Engineer: The target is a GAF and ANTAR domain-containing protein from Nocardioides.

Target sequence: MDRQEFGRRLADAARGMSGNQGPGDTVRRIAEMAVELIDACDVAGVCVLRSSRHDTCAHSHVSLQLMDDLQHDLAEGPAMEDAPTADVVAVPDLAGDAPWPRWAAGVVERTGVRSYLGFRLFVERDSIGMLNLYAYEPGAFDHDDRLDGLVVAAHAAVALSATVQHDQMHTAISSRQLIGEATGILRERFSLTSEQAFAVLKRLSSQHNIKLFAVAQHVVETGTLPGSTTSITSTASATPTT

Starting minibinder: MSVSERALEFLLRLFDLVESGDIEDEEDFEDFFDDFVDFELPEEYRDEFENAKRVLEMVFLYFVEGEDDEEFFRRRSR

The predicted pose of the binder on its target:
């Protein structure tokens, strides 16, 4: 199958699926498209790896949802790698020598899939998700299947970028508001400039190894600095707002 | 036209240009990507394409250079 013909089939499938769909429907349609267009692919899944959403995965087959649960329960699997060595991972036989032996054994046992081909979806340097392709036959994915899978993955990355960007922007706006409130409290109580108050929050975040948002939340809610037992804020509420 | 339809349009044209020999290396890809984003893509989809540029470039590089699949896919740095 020539590469331009695959691209045209993908375009036609995407056009036929166009519509006002929610983010979960977009993920599901991409997984279904992968199975439709990639001959070797028996089942597919797309997972979004953002920590703000626990269950942002969709699958072409409901049995694959158990794989996400297993990956989470074992803290092992393609989506759980902290420092991935490859953007694309091919495992000819999950019943054989797999990088995630406990997860792979469970997947084979529960679903019978044998071949795995995974693609990391990136925004800049951060992985935002994975496109996962599976086949019941071992060694099912050849070179052309990998190219076709990568084309679907690129399509998925573009289509999901708006969803991920919207979620990140919403989270960032909420965090920015809370950080602004915390800096305002610090400015008033310690006679700091905005820059000085923000620097205090950043230092506390680093010192206590907690996210800047969590430091700000503590200040707003309690009126005290994290790790402080003596505070000049004991006479003022951390949540003075109406 | 949806951002998905624009992504497919980009990929189809990329494949045509690689087949014709008009795009041969990463510099050629960068020029094509920038031209597409700047002059053909609706402004509302600019961020989506910029965010997905790494994966789009991987399609190109694999299409042009993917003789050793495992080594090619192990690591891509920008």
């Amino acid at each position: 199958m020539d590469r331009q013909e695959f691209g045209r089939r993908l375009a036609d499938a995407a056009r036929g699926m166009s519509g006002n769909q929610g983010p979960g429907d977009t993920v599901r349609r991409i997984a279904e498209m992968a199975v439709e267009l990639i001959d070797a692919c028996d089942v597919a899944g797309v997972c979004v790896l953002r920590s703000s959403r626990h269950d942002t995965c969709a699958h072409s087959h409901v049995s694959l949802q158990l794989m996400d649960d297993l990956q989470h329960d074992l803290a092992e699997g393609p989506a759980m790698e902290d420092a991935p060595t490859a953007d694309v991972v091919a495992v000819p036989d999950l019943a054989g020598d797999a990088p995630w032996p406990r997860w792979a054994a469970g997947v084979v046992e529960r679903t019978g899939v044998r071949s795995y081909l995974g693609f990391r979806l990136f925004v800049e340097r951060d992985s935002i998700g994975m496109l996962n392709l599976y086949a019941y036959e071992p060694g099912a994915f050849d070179h052309d299947d990998r190219l076709d899978g990568l084309v679907v993955a690129a399509h998925a990355a573009v289509a999901l970028s708006a969803t991920v960007q919207h979620d990140q922007m919403h989270t960032a706006i909420s965090s920015r508001q809370l950080i602004g409130e915390a800096t305002g409290i610090l400015r008033e109580r310690f006679s700091l400039t905005s820059e000085q108050a923000f620097a205090v929050l950043k230092r506390l975040s680093s010192q206590h190894n907690i996210k800047l948002f969590a430091v700000a939340q503590h200040v707003v809610e309690t009126g005290t600095l994290p790790g402080s037992t003596t505070s000049i804020t004991s006479t003022a509420s951390a949540t003075p707002t109406t | 036209m949806s951002v998905s339809e624009r992504a497919l349009e980009f990929l189809l044209r990329l494949f045509d240009l690689v087949e014709s020999g008009d795009i041969e290396d990463e510099e050629d890809f960068e020029d094509f990507f920038d031209d597409f984003v700047d002059f053909e893509l609706p402004e509302e989809y600019r961020d989506e394409f910029e965010n997905a540029k790494r994966v789009l470039e991987m399609v190109f590089l694999y299409f042009v250079e993917g003789e050793d699949d495992e080594e090619f896919f192990r690591r891509r740095s920008r």

Analyst: All structures and binding changes here are computed predictions, not measurements.

Engineer: The first step is L8F/A52I. Binder Leu8, in helix 1, rests against target Leu10 and Ala11, and binder Ala52, in helix 3, against target Ala157 and Val158. What happens?

Analyst: Computed binding goes down, so the starting design remains the reference. No reliable pose emerges. Larger side chains may crowd the interface, but neither edit can be blamed alone.

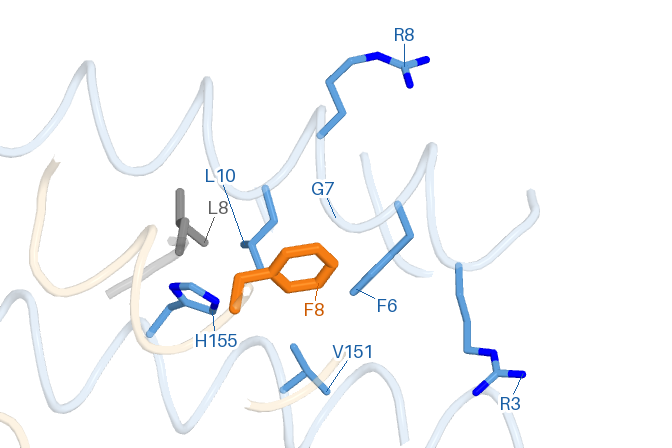
L8F is shown near target Gly7, Leu10 and His155, with the old side chain gray, the new one orange and target residues blue. Here and below, any dashes link polar atoms that lie close in one sampled model; some don't hold up in repeat predictions, and the text doesn't count them.

Engineer: What about R54W? Arg54, in binder helix 3, forms a salt bridge with target Asp87 and touches Phe122.

Analyst: Predicted affinity is about the same, and the reference stays. Tryptophan lies against target Asp87 without the charge pairing. Binder Asn51 loses contacts while helix 1 gains some, so the changes may offset each other.

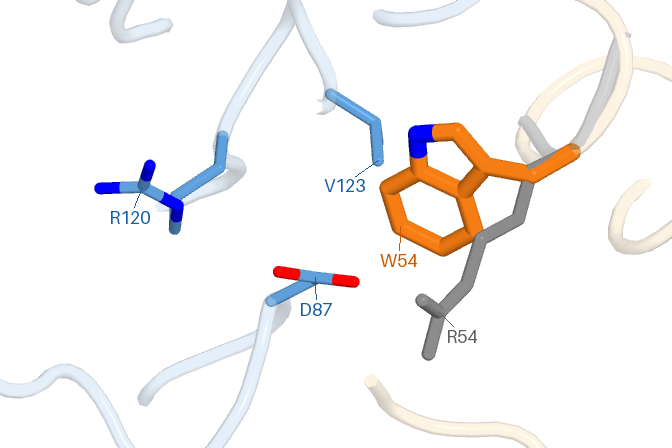
R54W is shown with target Asp87, Arg120 and Val123, the old binder laid onto the new pose.

Engineer: And V55N? Val55, also in binder helix 3, sits against target Ala154 and Ala157.

Analyst: Predicted affinity increases greatly, and this becomes the reference. Asn55 keeps both alanine contacts and hydrogen-bonds to the target backbone at Arg120 and Phe122. Its small amide probably satisfies backbone polar groups, which valine cannot do. Binder Leu11 and Leu56 also gain contact with target Ala154.

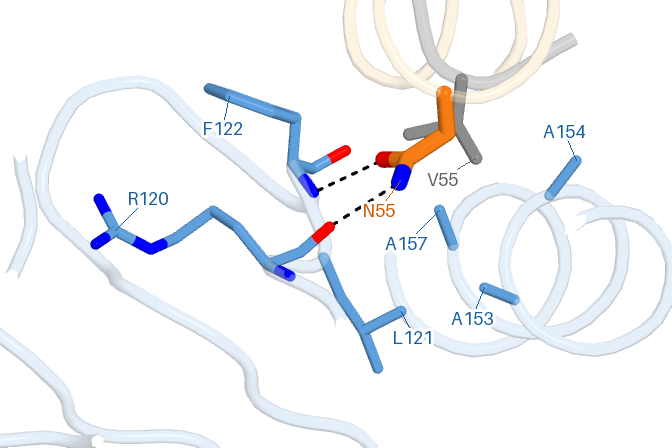
V55N is shown among target Arg120, Phe122, Ala154 and Ala157.

Engineer: Next is R54K/E70R. Binder Arg54 meets target Asp87 and Phe122, while binder Glu70, in helix 4, only grazes target Pro92 and Arg146.

Analyst: Computed binding goes down, and the pair is dropped. Lys54 keeps the salt bridge and the Phe122 contact, while Arg70 finds no lasting partner. The contacts don't clearly explain the loss or show which edit causes it.

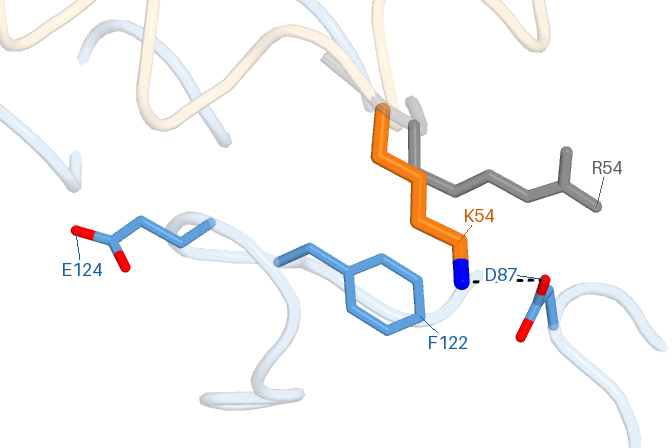
R54K is shown beside target Asp87, Phe122 and Glu124.

Engineer: How does S4Y fare? Ser4, early in binder helix 1, touches target Ala14.

Analyst: Predicted affinity decreases sharply, so serine stays. The binder can no longer be placed with confidence. A plausible reason is that a tyrosine ring needs more room than the target's helices leave here.

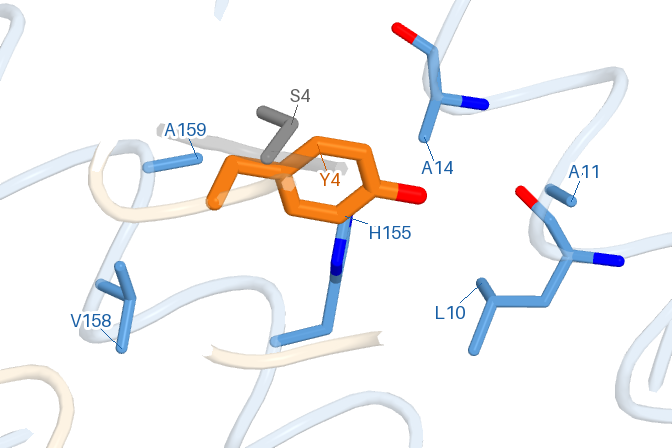
S4Y is laid onto the earlier design's pose, near target Ala14, His155 and Val158.

Engineer: What does L11T do? Leu11, in binder helix 1, leans on target Ala154.

Analyst: It makes computed binding go down, and the reference is unchanged. Thr11 hydrogen-bonds to target His155 but gives up Ala154. The new bond apparently doesn't repay the lost nonpolar packing.

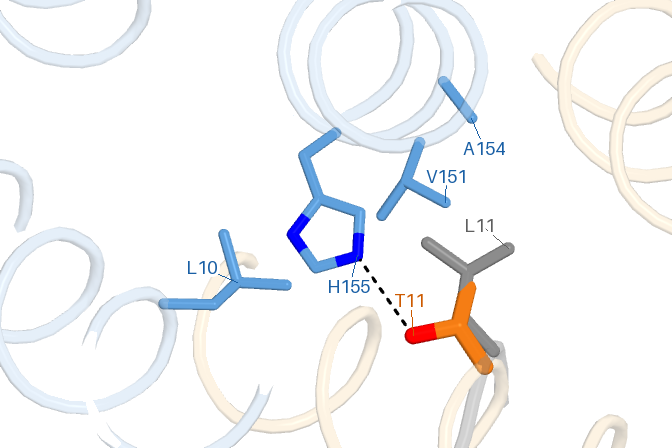
L11T is shown with target Leu10, Val151, Ala154 and His155.

Engineer: Then comes E5P. Glu5, in binder helix 1, lies against target Arg15.

Analyst: Computed binding goes far down, so glutamate is retained. Pro5 has no stable contact with the target. Proline removes a negative charge beside an arginine and may distort the start of the helix; either could contribute.

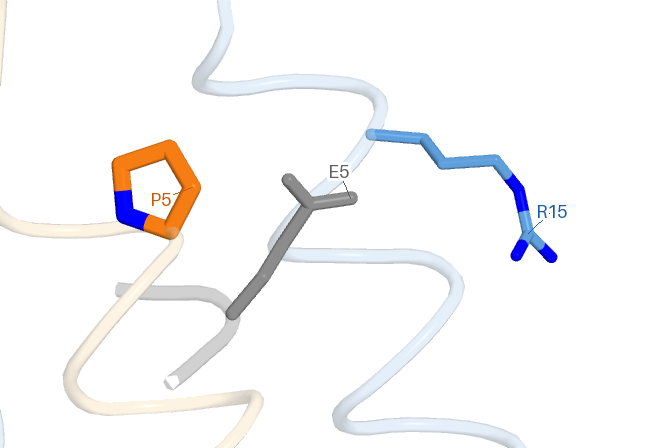
E5P is shown next to target Arg15.

Engineer: What if binder Leu11, with its contact to target Ala154, takes the edit L11R?

Analyst: There is a large decrease in predicted affinity, and leucine stays. Arg11 touches target Val151 and hydrogen-bonds to His155, while binder Phe15 loses its own contact with Val151. Both polar replacements gain a bond to His155 and still fare worse, which suggests this spot prefers a nonpolar side chain.

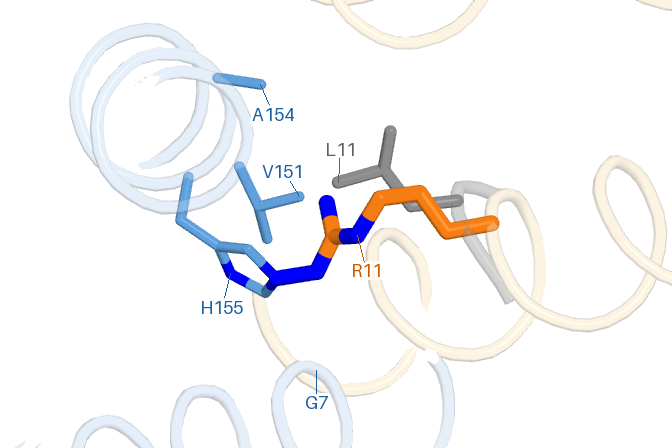
L11R is shown among target Gly7, Val151, Ala154 and His155.

Engineer: How about E48A? Glu48, in binder helix 3, rests on target Ser161 and Ala162.

Analyst: Computed binding goes up, and E48A joins V55N in the reference. Ala48 keeps both contacts, and binder Ser4 and Ala7 now engage target His155, the serine through a hydrogen bond. Glutamate has no salt bridge here, so alanine may offer the same packing without an unpaired charge, while also favoring the helix.

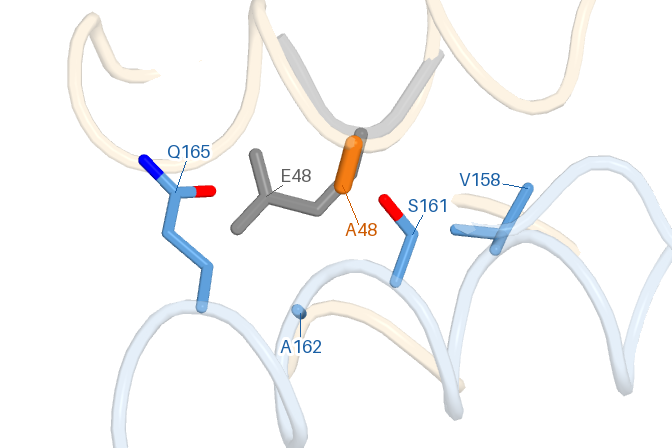
E48A is shown with target Val158, Ser161, Ala162 and Gln165.

Engineer: The next step is L8V/R76F. Binder Leu8 touches target Leu10 and Ala11. Arg76, in the binder's tail loop, touches target Glu81, Ala86, Val89, Pro99 and Trp100, and hydrogen-bonds to the Ala86 backbone.

Analyst: Predicted affinity holds roughly level, so the reference stays as it is. Val8 keeps leucine's partners. Phe76 moves against target Asp87, forming a backbone-to-backbone hydrogen bond, while binder Met58 and Phe72 lose touch with target Val88. The edits could both be neutral, or they could cancel.

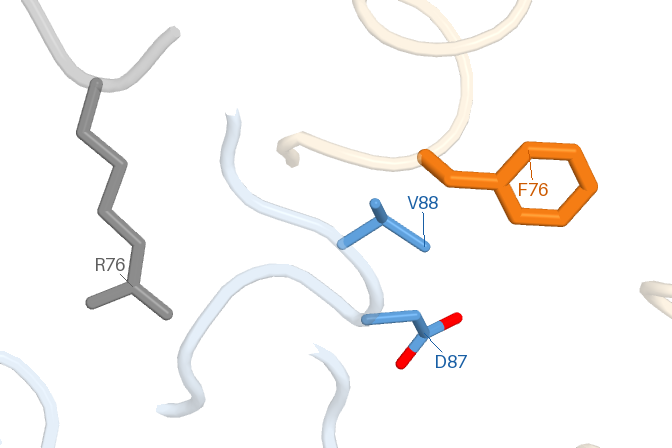
R76F is shown by target Asp87 and Val88, the old binder laid onto the new pose.

Engineer: And D47E? Asp47, in binder helix 3, only brushes target Ser161 and Gln165.

Analyst: Computed binding hardly moves, and the edit isn't kept. The longer Glu47 does settle against target Gln165, but this peripheral contact seems to add little.

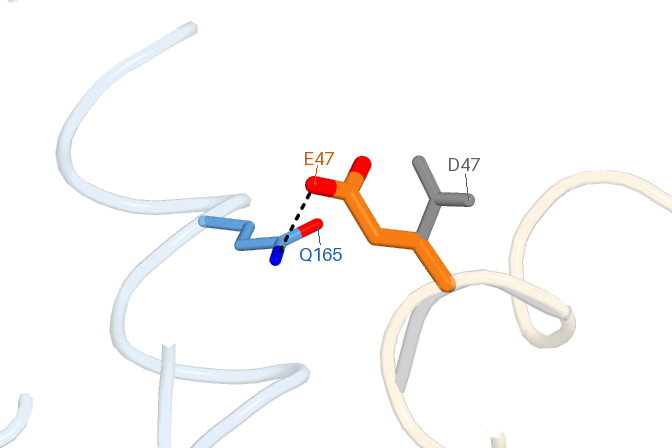
D47E is shown beside target Gln165.

Engineer: What about R76I by itself? Binder Arg76 still has its hydrogen bond to target Ala86 and its contacts with the surrounding patch.

Analyst: Predicted affinity decreases steeply, so arginine remains. There is no dependable pose to inspect. The branched isoleucine may suit this loop poorly, but losing arginine isn't a full explanation, since phenylalanine is tolerated alongside L8V.

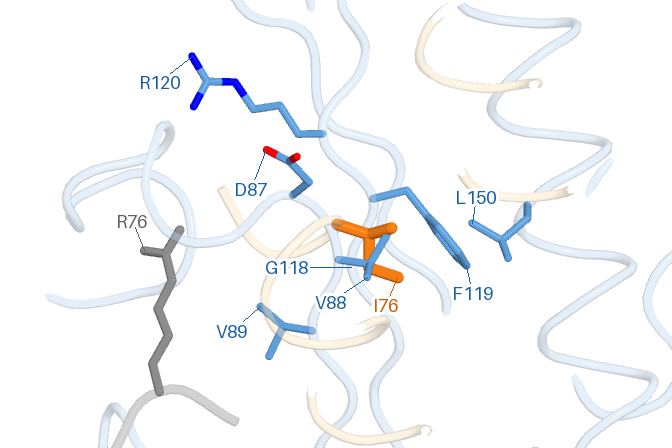
R76I is laid onto the earlier design's pose, near target Asp87, Val88, Val89 and Phe119.

Engineer: Next is F15W. Phe15, in binder helix 1, nestles against target Arg3, Leu147 and Val151.

Analyst: Computed binding goes down a long way, and the reference keeps phenylalanine. The complex is too uncertain to give contacts. Tryptophan is also aromatic, but its double ring is probably too large for this space.

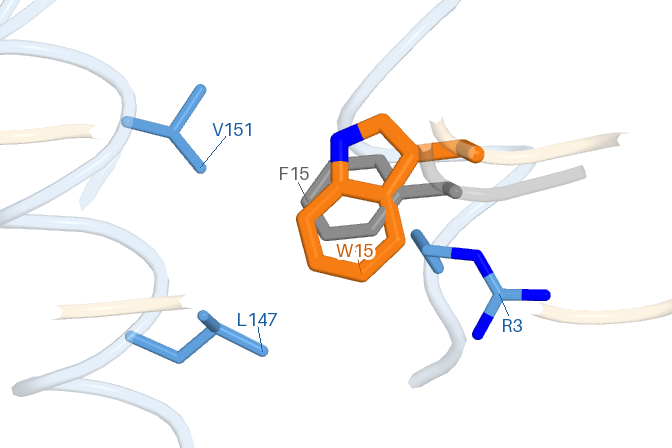
F15W is laid onto the earlier design's pose, with target Arg3, Leu147 and Val151.

Engineer: How does S77M do? Ser77, in the binder's tail loop, has no consistent target partner.

Analyst: Predicted affinity is essentially unchanged, and so is the reference. Met77 finds no steady partner either, which is likely why the extra nonpolar surface makes little difference.

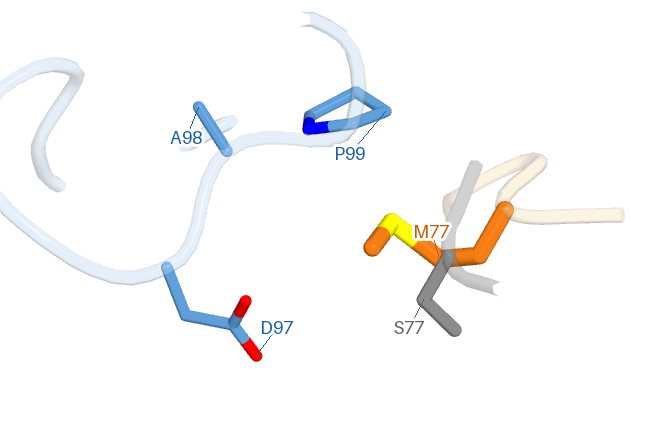
S77M is shown with target Asp97, Ala98 and Pro99.

Engineer: And V3M/R76M? Val3, in binder helix 1, touches target Ala162, and binder Arg76 lies on the patch around target Ala86.

Analyst: The pair brings a large decrease in predicted affinity and is set aside. No trustworthy pose is found. The result resembles R76I, but a longer side chain at binder position 3 could also be responsible.

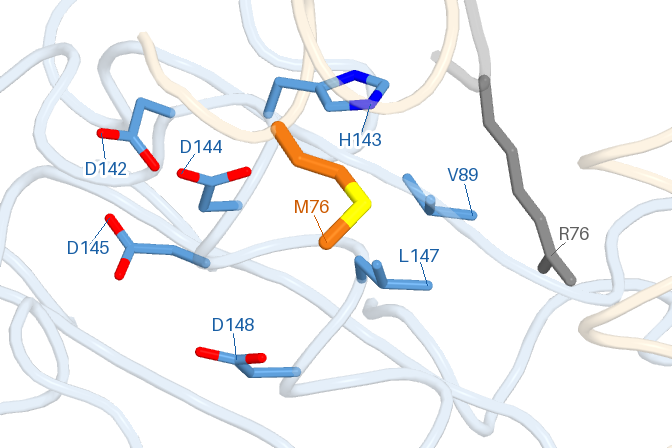
R76M is laid onto the earlier design's pose, near target Val89, His143 and Leu147.

Engineer: What happens with N55R? Binder Asn55 hydrogen-bonds to the backbone of target Arg120 and Phe122 and touches Ala154 and Ala157.

Analyst: Computed binding goes down sharply, so asparagine stays. Arg55 keeps both alanine contacts and the Arg120 bond, and adds a salt bridge to target Asp87. However, the bond to Phe122 disappears, and binder Arg54 loses its contact there too. A compact fit to the target backbone seems to matter more than another charge pair.

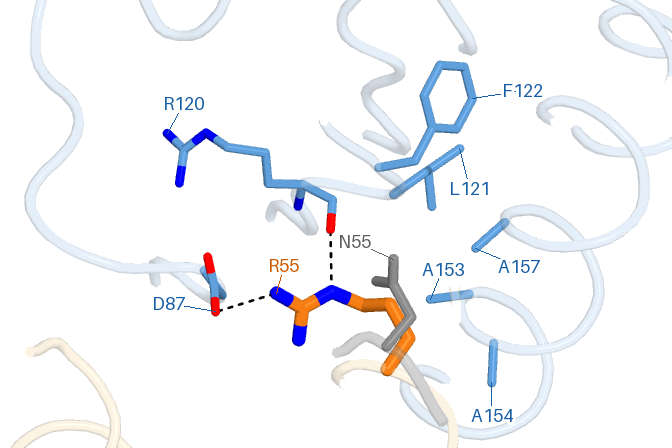
N55R is shown among target Asp87, Arg120, Phe122, Ala154 and Ala157.

Engineer: How about L8V/F63L? Binder Leu8 rests on target Leu10 and Ala11, and Phe63, in binder helix 3, on target Arg3 and Leu147.

Analyst: Predicted affinity increases, and both edits enter the reference. Val8 keeps the same partners, while Leu63 keeps Leu147 and lets go of Arg3. Binder Leu12 gains contact with target Gly7, and binder Asp69 gains a backbone hydrogen bond with target Arg146. Smaller side chains may let the helices seat more closely, though neither edit is tested alone.

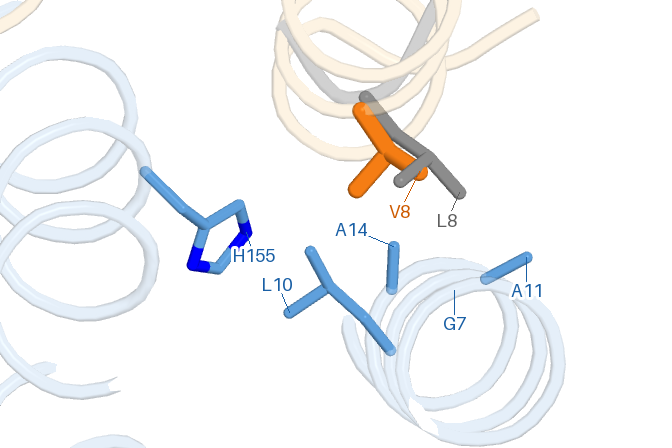
L8V is shown with target Gly7, Leu10, Ala11 and Ala14.

Engineer: Which design is best overall?

Analyst: The current reference, carrying L8V/E48A/V55N/F63L. Its predicted affinity is far above that of the start, and its interface is modelled with confidence.

Its sequence is: MSVSERAVEFLLRLFDLVESGDIEDEEDFEDFFDDFVDFELPEEYRDAFENAKRNLEMVFLYLVEGEDDEEFFRRRSR

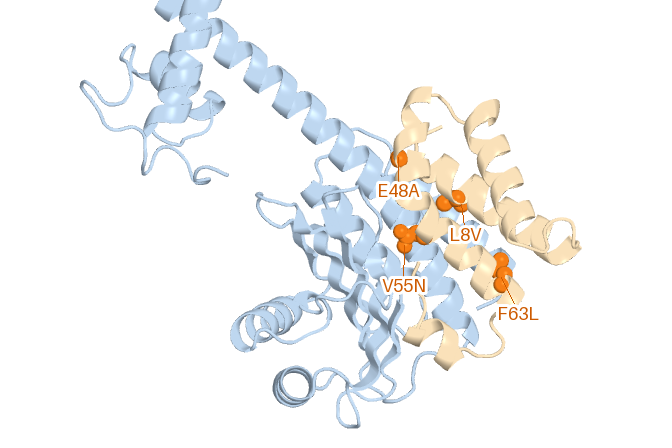
The whole final complex is shown with the target pale blue, the binder pale orange and the side chains that differ from the start as orange spheres.

Engineer: So what does this target want from a binder?

Analyst: The predictions favor compact, mostly nonpolar side chains against the target's helices, with a precisely placed polar group. The clearest case is binder position 55, where asparagine reaches the backbone of target Arg120 and Phe122 and far outperforms valine and arginine. At binder position 48, alanine is preferred to glutamate. In helix 1, the predictions favor a small Ser4, Glu5 beside target Arg15, a nonpolar Leu11 and the single ring of Phe15. Binder Val8 and Leu63 are favored as a pair.

The modelled interface also rests on binder Asn51 against target Val123 and Ser161, binder Tyr62 and Asp69 against target His143 and Arg146, and binder Phe72 and Phe73 against target Val88 and Leu150, although no step tests these. Binder positions 47 and 77 tolerate the edits tried, and position 54 accepts tryptophan.

The predictions argue against bulkier rings at binder positions 4 and 15, enlarging 8 and 52 together, proline at 5, polar residues at 11 and isoleucine at 76. They also disfavor adding a hydrogen bond or salt bridge at the cost of an existing fit, as at positions 11 and 55.